The target was a PqqD family protein from Streptococcus.

Target sequence: MFNKESKSRLKIIKQDTGAIVFDKNQGIYFQTNDVGVKILELLSKNESEEEIVSAISVAYSIEIDVAKQDVKDFIQSLKKGGL

Starting binder sequence: SEEMERLMEELREINKRIAELLDELDEAGGEDEEIKRLLVKYAKRWVEVLEELDPEAAEKFKKALESPRAEAVPQQPLDPEKYEKFLEEIAKAQ

Computed backbone of the complex, before any changes:
């Protein structure tokens, strides 16, 4: 279940590329890449999905419709991983 | 096989170490750089062991981490019993 409280409970441990992400409440961890880390950081700042899409598109030179789908898929995967 | 069982046991030990280090980091307030370094070390070792056990899965993991798109490796449970189910799926793929 990914929401504002869930975003604040994630512990992000950066590595040379990407990060290890720990969710103590769900008792899980996962690894992600640099783009995923950026999405997580923006979510922690309470930026809207549209703001995140725009930031990712600019930061990584990704076409806006592709960035929109990528952000949507990534966030959805976080919610499903809340097993 | 003995080699597969050895690799599976190494994955169990890595998961145990990661869980212990995450608990220690939480107790330290999330700011211990040596614990963070060890977590990164074990996360990298995990990928190396997975590569020996299941090269196709390891390749997907590596590609996800290098991708220019937002990707995450499947979530891994810290609970040992749930982790055994993860290992069983790897073993079935062999």
């Amino acid at each position: 279940m990914f929401n504002k409280e869930s975003k604040s409970r994630l512990k992000i441990i950066k590595q040379d590329t990407g990060a290890i992400v720990f969710d103590k409440n769900q008792g899980i961890y996962f690894q992600t890449n640099d783009v995923g880390v950026k999405i997580l950081e923006l979510l922690s700042k309470n930026e809207s999905e549209e703001e995140i899409v725009s930031a990712i598109s600019v930061a990584y030179s990704i076409e806006i419709d592709v960035a929109k789908q990528d952000v949507k898929d990534f966030i959805q995967s976080l919610k499903k991983g809340g097993l | 096989s003995e080699e597969m069982e050895r690799l599976m046991e190494e994955l169990r030990e890595i998961n145990k170490r990661i869980a212990e280090l995450l608990d220690e980091l939480d107790e330290a307030g999330g700011e211990d750089e040596e614990i963070k370094r060890l977590l990164v070390k074990y996360a990298k070792r995990w990928v190396e062991v997975l590569e020996e056990l299941d090269p196709e899965a390891a390749e997907k993991f590596k590609k996800a981490l290098e991708s220019p798109r937002a990707e995450a490796v499947p979530q891994q449970p810290l609970d040992p019993e749930k982790y055994e189910k993860f290992l069983e799926e790897i073993a079935k793929a062999q």

All structures and effects on binding described here were inferred by computation, not observed in experiments.

## Variant 1: position 39

Aspartate in place of the binder's Leu39 made a much poorer predicted binder than the starting design, the initial reference. The leucine, in helix 2, had lightly touched target Ile13 and Ile20, and the variant had no reliable binding pose. A charge was probably costly in these nonpolar surroundings.

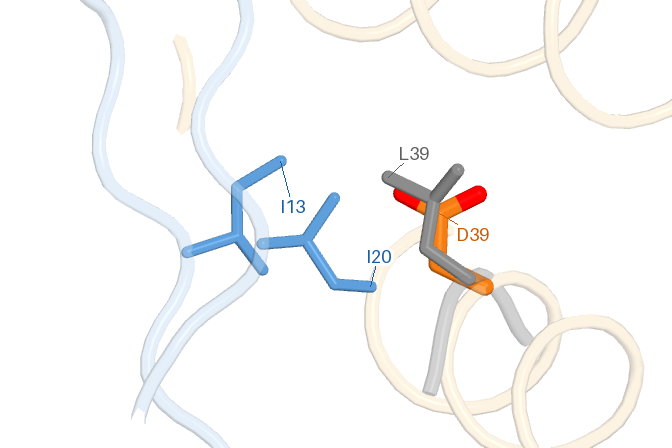
Aspartate in place of Leu39, overlaid on the reference pose near target Ile13 and Ile20, with the old side chain gray, the new one orange and target residues blue. These views use one predicted model apiece and draw its polar contacts as dashes; the text goes by what most predictions agree on, which may be fewer bonds.

## Variant 2: positions 26, 69 and 75

With tyrosine in place of Asp26, leucine in place of Arg69 and serine in place of Gln75, the modelled interaction became far weaker. No dependable pose emerged. Asp26 had formed salt bridges with target Lys11 and Lys24, Arg69 had paired with target Asp70, and Gln75 had rested against target Ile28, Phe30 and Gly81. Any of these losses could have mattered.

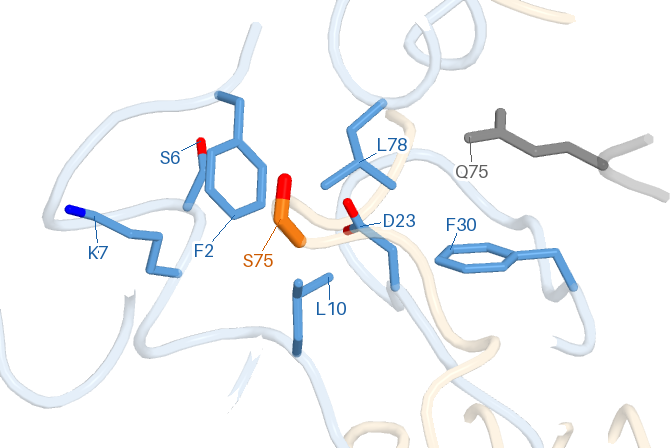
Serine in place of Gln75, overlaid on the reference pose, with target Phe30 and Leu78 among the residues drawn.

## Variant 3: positions 25, 36 and 70

Lysine in place of Leu25, methionine in place of Lys36 and isoleucine in place of Ala70 were together predicted to be severely damaging. Leu25 and Lys36 had flanked target Ile13, while Ala70 had met target Val35 and Phe74. The variant's pose was uncertain, so the cause could not be located.

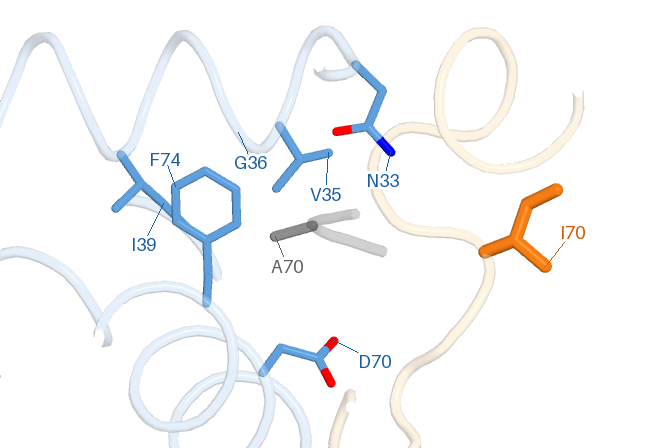
Isoleucine in place of Ala70, overlaid on the reference pose near target Val35, Ile39 and Phe74.

## Variant 4: positions 36, 70 and 78

Arginine in place of Lys36, serine in place of Ala70 and phenylalanine in place of Leu78 were predicted to weaken binding greatly. The binder's Leu78 had nestled among target Phe22, Gly27, Ile28 and Tyr29. A ring there, or a hydroxyl beside target Val35, may have fitted badly, but no trustworthy pose was available to tell.

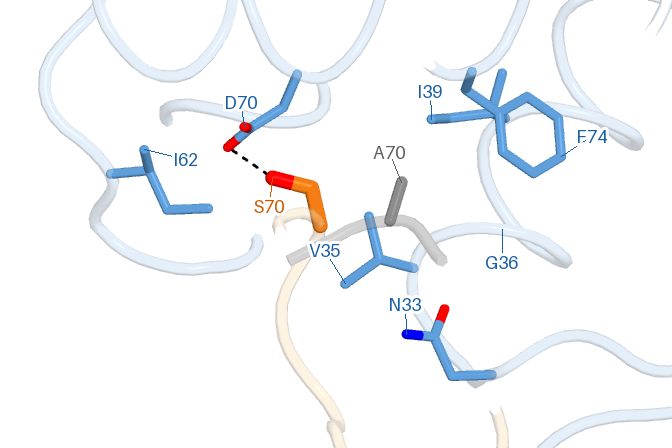
Serine in place of Ala70, with target Val35, Ile39 and Phe74.

## Variant 5: positions 18, 71 and 72

Proline in place of both Ile18 and Glu71, with glutamate in place of Ala72, was predicted to be tolerated. Pro18 still touched target Tyr29. Pro71 exchanged backbone hydrogen bonds to target Thr32 and Asn33 for packing against Asn33 and Phe74. Glu72 left target Phe30 and approached the like-charged target Asp73. Gains and losses apparently balanced, and the reference stayed.

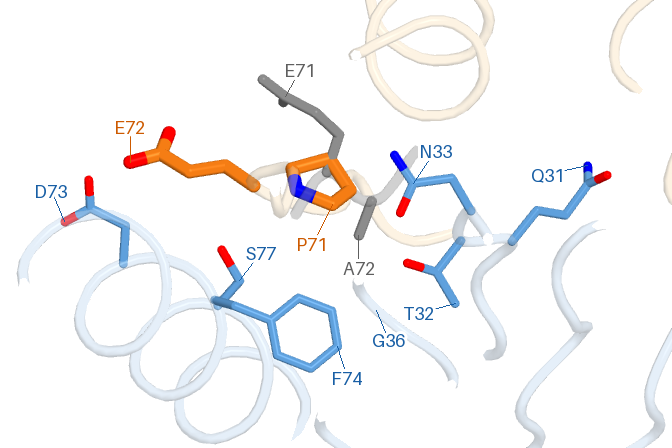
Proline in place of Glu71 and glutamate in place of Ala72, with target Asn33, Asp73 and Phe74.

## Variant 6: positions 44 and 73

Leucine in place of Lys44 and isoleucine in place of Val73 left the modelled interaction essentially unchanged, and neither was kept. Lys44 had only grazed target Asp16. Ile73 preserved the valine's packing and backbone hydrogen bond with target Gln31, as might be expected of a similar branched side chain.

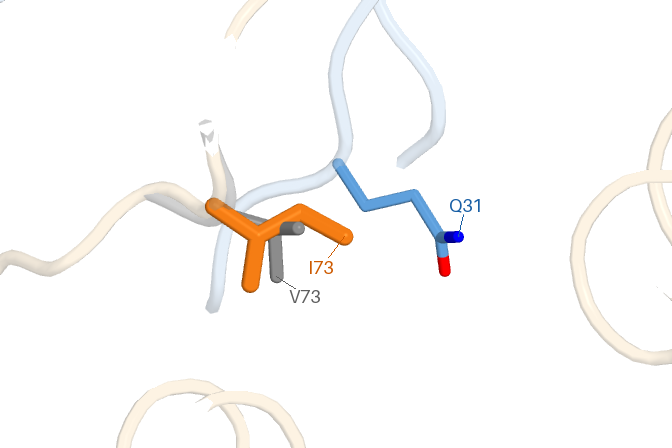
Isoleucine in place of Val73, with target Gln31.

## Variant 7: positions 70 and 76

Proline in place of Ala70 and leucine in place of Gln76 gave a better predicted binder, which became the reference. Pro70 retained the alanine's contacts with target Val35 and Phe74 and also reached target Ile39 and Asp70. Its compact ring plausibly filled this largely nonpolar site while stiffening the loop. Leu76 gave up a side-chain hydrogen bond to target Tyr29 but kept the backbone bond and packing. The two contributions could not be separated.

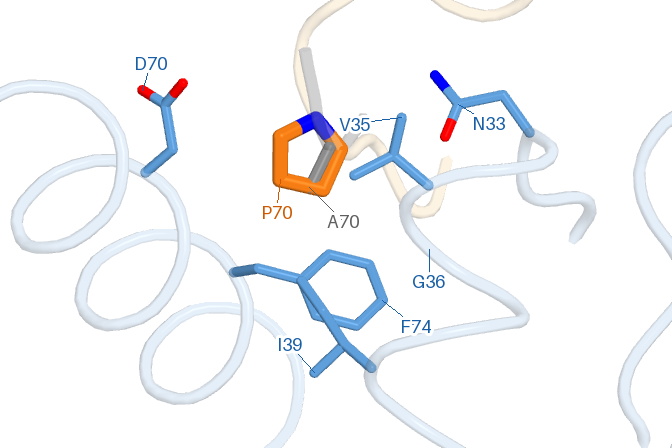
Proline in place of Ala70, with target Val35, Ile39, Asp70 and Phe74.

## Variant 8: positions 18, 67 and 77

The modelled interaction weakened sharply with tryptophan in place of Ile18, methionine in place of Ser67 and valine in place of Pro77. No convincing pose remained. Ile18 had lain against target Phe22 and Tyr29, where tryptophan may have been too bulky. The loop substitutions could also have disturbed the backbone bond from Ser67 to target Asn33, or the turn beside target Gly27.

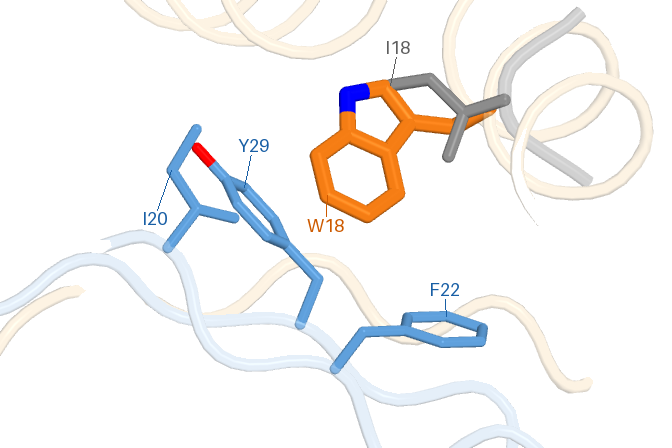
Tryptophan in place of Ile18, with target Ile20, Phe22 and Tyr29.

## Variant 9: positions 64, 69 and 72

Valine in place of Ala64, tyrosine in place of Arg69 and lysine in place of Ala72 produced a far poorer predicted binder, with no settled pose. The alanines had sat close to target Asn33 and to target Phe30 and Phe74, respectively. Crowding there, or loss of the salt bridge to target Asp70, could have been responsible.

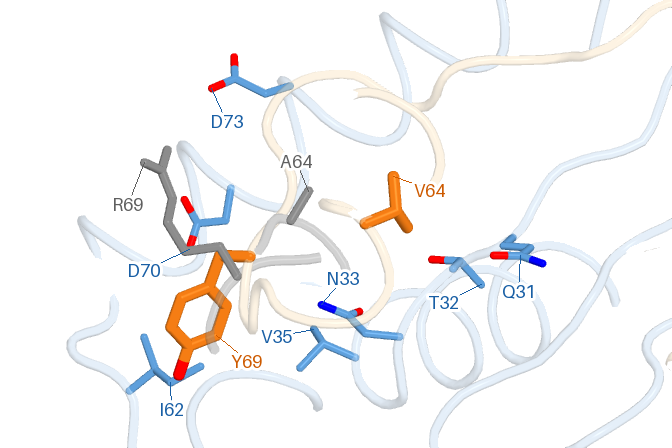
Tyrosine in place of Arg69 and valine in place of Ala64, with target Asn33, Asp70 and Asp73.

## Variant 10: position 65

Alanine in place of Leu65 was predicted to be advantageous and was carried forward. The leucine had touched target Gln31 and Thr32, whereas alanine touched only Gln31. Elsewhere, the binder's Ala43 shifted from target Ile20 to Phe22 and Tyr29, and Ile18 lost contact with that tyrosine. Removing bulk seemingly let the helices settle differently against the target's strands.

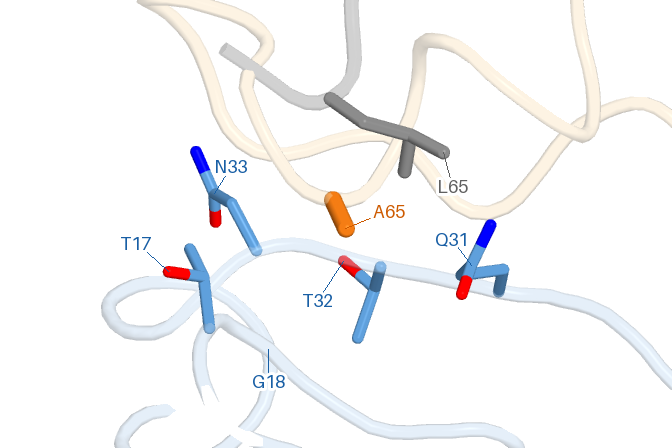
Alanine in place of Leu65, with target Gln31, Thr32 and Asn33.

## Variant 11: positions 30 and 79

Aspartate in place of Gly30 and threonine in place of Asp79 were predicted to strengthen binding, and both entered the reference. The glycine had made no lasting contact, but Asp30 formed a salt bridge with target Lys11. Thr79 packed against target Gly27, which the aspartate had only brushed. Either loop substitution could have supplied the gain.

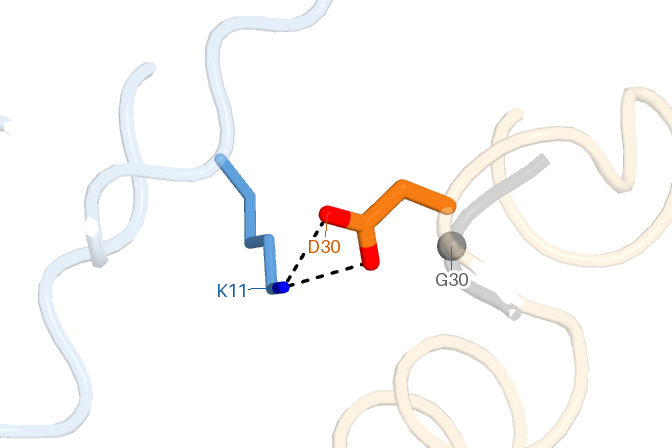
Aspartate in place of Gly30, with target Lys11.

## Variant 12: positions 62, 73 and 75

With arginine in place of Lys62, threonine in place of Val73 and methionine in place of Gln75, the modelled interaction grew stronger. All three were retained. Positions 62 and 73 remained marginal to the interface. Met75 lost a hydrogen bond to the backbone of target Ser77 but added target Leu78 and Leu83 to its contacts with Ile28, Phe30 and Gly81. A flexible, nonpolar side chain probably suited this hydrophobic pocket.

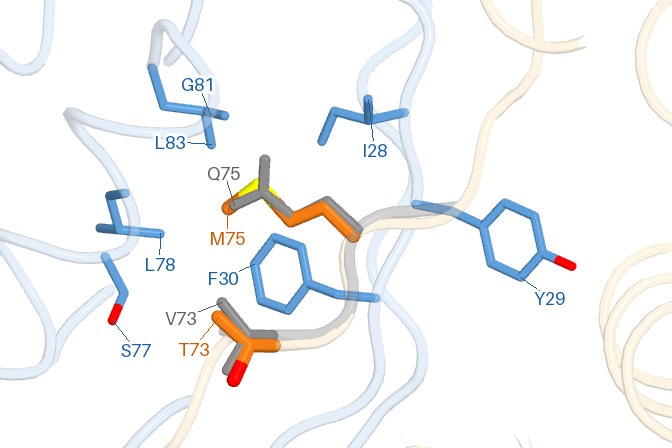
Methionine in place of Gln75 and threonine in place of Val73, with target Ile28, Phe30, Leu78 and Leu83.

## Variant 13: positions 65 and 69

Leucine in place of Ala65 and aspartate in place of Arg69 were predicted to be highly damaging, and no reliable pose was found. Arg69 had formed salt bridges with target Asp70 and Asp73, which would be expected to repel an aspartate. Leu65 also restored the bulk whose removal had helped earlier.

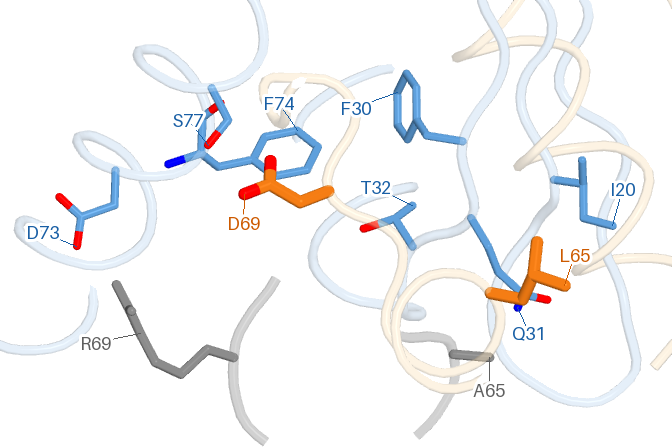
Aspartate in place of Arg69 and leucine in place of Ala65, overlaid on the reference pose near target Gln31, Asp73 and Phe74.

## Variant 14: positions 43, 46 and 70

Asparagine in place of Ala43, glycine in place of Trp46 and arginine in place of Pro70 made a much poorer predicted binder. Asn43 hydrogen-bonded to target Gln31 but left target Phe22 and Tyr29, and Gly46 made no steady contact. Arg70 paired with target Asp70 while abandoning target Val35, Ile39 and Phe74. The new polar bonds apparently did not repay the lost packing.

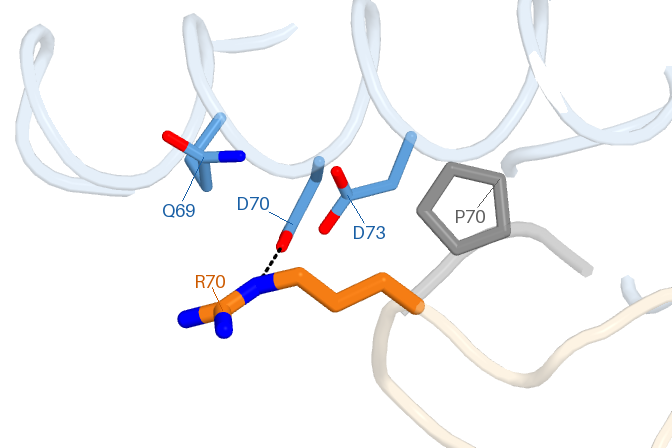
Arginine in place of Pro70, with the reference binder overlaid on the new pose near target Gln69, Asp70 and Asp73.

## Variant 15: positions 65 and 69

Valine in place of Ala65 and leucine in place of Arg69 greatly weakened the modelled interaction. Val65 only skimmed target Gln31 and Asn33. Leu69 kept the backbone bond to target Asn33 but could not pair with target Asp70 or Asp73. This again suggested a role for the positive charge, although the valine may have shared the blame.

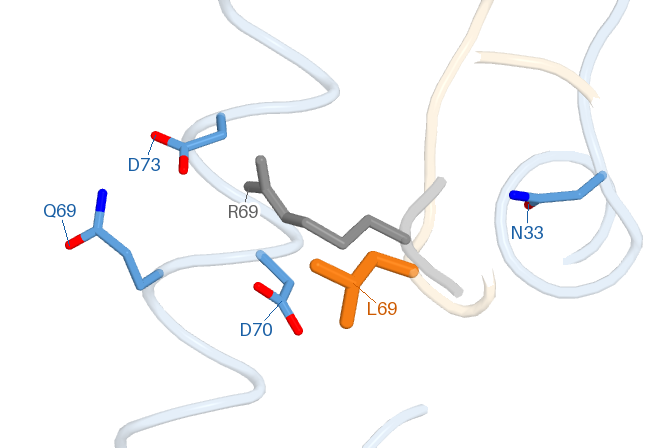
Leucine in place of Arg69, with target Asn33, Asp70 and Asp73.

## Variant 16: positions 44 and 70

Serine in place of Lys44 and tyrosine in place of Pro70 were predicted to weaken binding substantially. In this reference, Lys44 had hydrogen-bonded to target Gln15 and packed against target Ile20, and serine did neither. Tyr70 lay against target Asp70, Asp73 and Phe74, away from Val35 and Ile39, perhaps because it was too large for the proline's site.

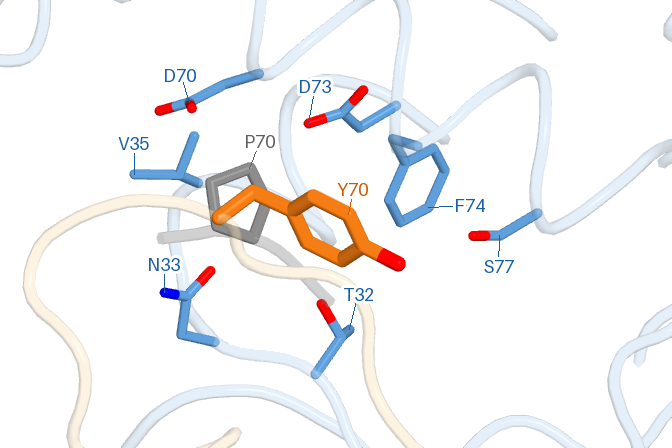
Tyrosine in place of Pro70, with target Val35, Asp70, Asp73 and Phe74.

## Variant 17: position 23

Asparagine in place of the binder's Asp23 was predicted to be neutral and was not adopted. A salt bridge from helix 1 to target Lys24 became a hydrogen bond, suggesting that a polar partner sufficed here.

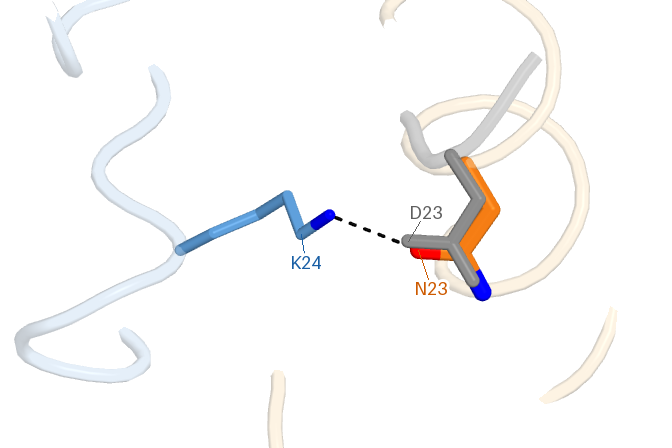
Asparagine in place of Asp23, with target Lys24.

## Variant 18: positions 18 and 65

The variant with asparagine in place of Ile18 and histidine in place of Ala65 was a far poorer predicted binder. Asn18 scarcely reached target Phe22, against which the isoleucine had packed. His65 gained a hydrogen bond to target Thr17, but neighboring Ala64 lost its backbone bond to target Asn33. Lost packing and added bulk were both plausible causes.

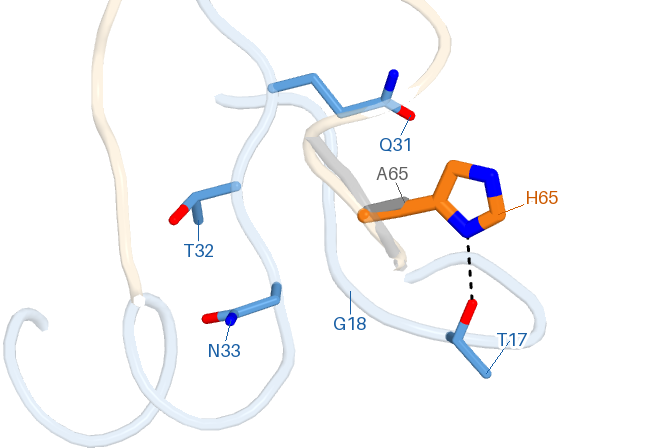
Histidine in place of Ala65, with target Thr17, Gln31 and Asn33.

## Variant 19: positions 73 and 75

Valine in place of Thr73 and glutamine in place of Met75 made the modelled interaction weaker. Either residue at 73 only brushed target Ser77. Gln75 hydrogen-bonded to the backbone of target Ser77 and Gly81 but lost target Leu78 and Leu83. Because Arg62 remained, this reversal tied at least part of the earlier gain to the other two substitutions, most plausibly the methionine.

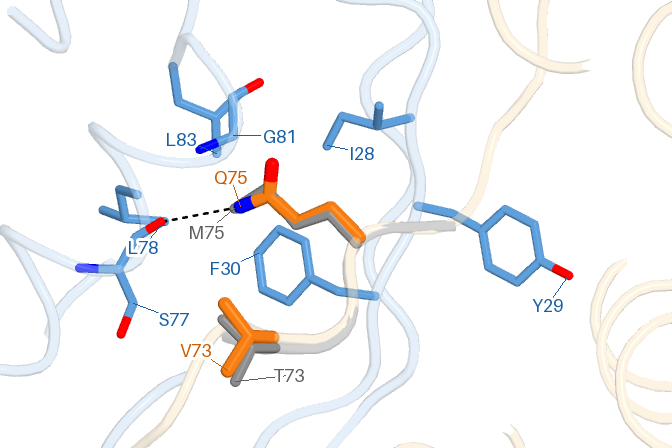
Glutamine in place of Met75 and valine in place of Thr73, with target Phe30, Ser77, Leu78 and Leu83.

## The resulting design

Variant 12 was the best overall, a far better predicted binder than the starting design, with a confidently modelled interface. It carried Asp30, Arg62, Ala65, Pro70, Thr73, Met75, Leu76 and Thr79.

Final binder sequence: SEEMERLMEELREINKRIAELLDELDEAGDEDEEIKRLLVKYAKRWVEVLEELDPEAAEKFRKAAESPRPEATPMLPLTPEKYEKFLEEIAKAQ

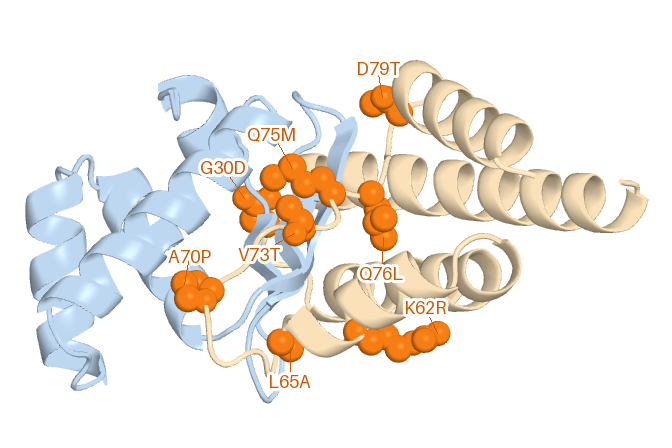
The whole final complex, with the target pale blue, the binder pale orange and the side chains that differ from the start as orange spheres.

## What the predictions favored

The predictions favored nonpolar side chains fitted closely to the target's hydrophobic patches. In the binder's long loop, these were proline at 70 against target Val35, Ile39 and Phe74, methionine at 75 against target Ile28, Phe30, Leu78 and Leu83, and leucine at 78 against target Phe22 and Tyr29. Backbone hydrogen bonds fastened this region to target Gly27, Tyr29 and Asn33. From the helices, Ile18, Leu39, Val40, Ala43 and Phe61 covered target Ile13, Ile20, Phe22 and Tyr29.

Complementary charges bordered this core: the binder's Arg69 faced target Asp70 and Asp73, and its Asp26 and Asp30 faced target Lys11. Position 23 accepted a neutral polar residue.

The clearest things to avoid were aspartate at 39 and leucine rather than alanine at 65, each tested alone. Replacing Arg69, putting a bulky or polar residue at 70, and trading nonpolar packing for hydrogen bonds at 43 or 75 also accompanied weaker predicted binding, though always alongside other substitutions.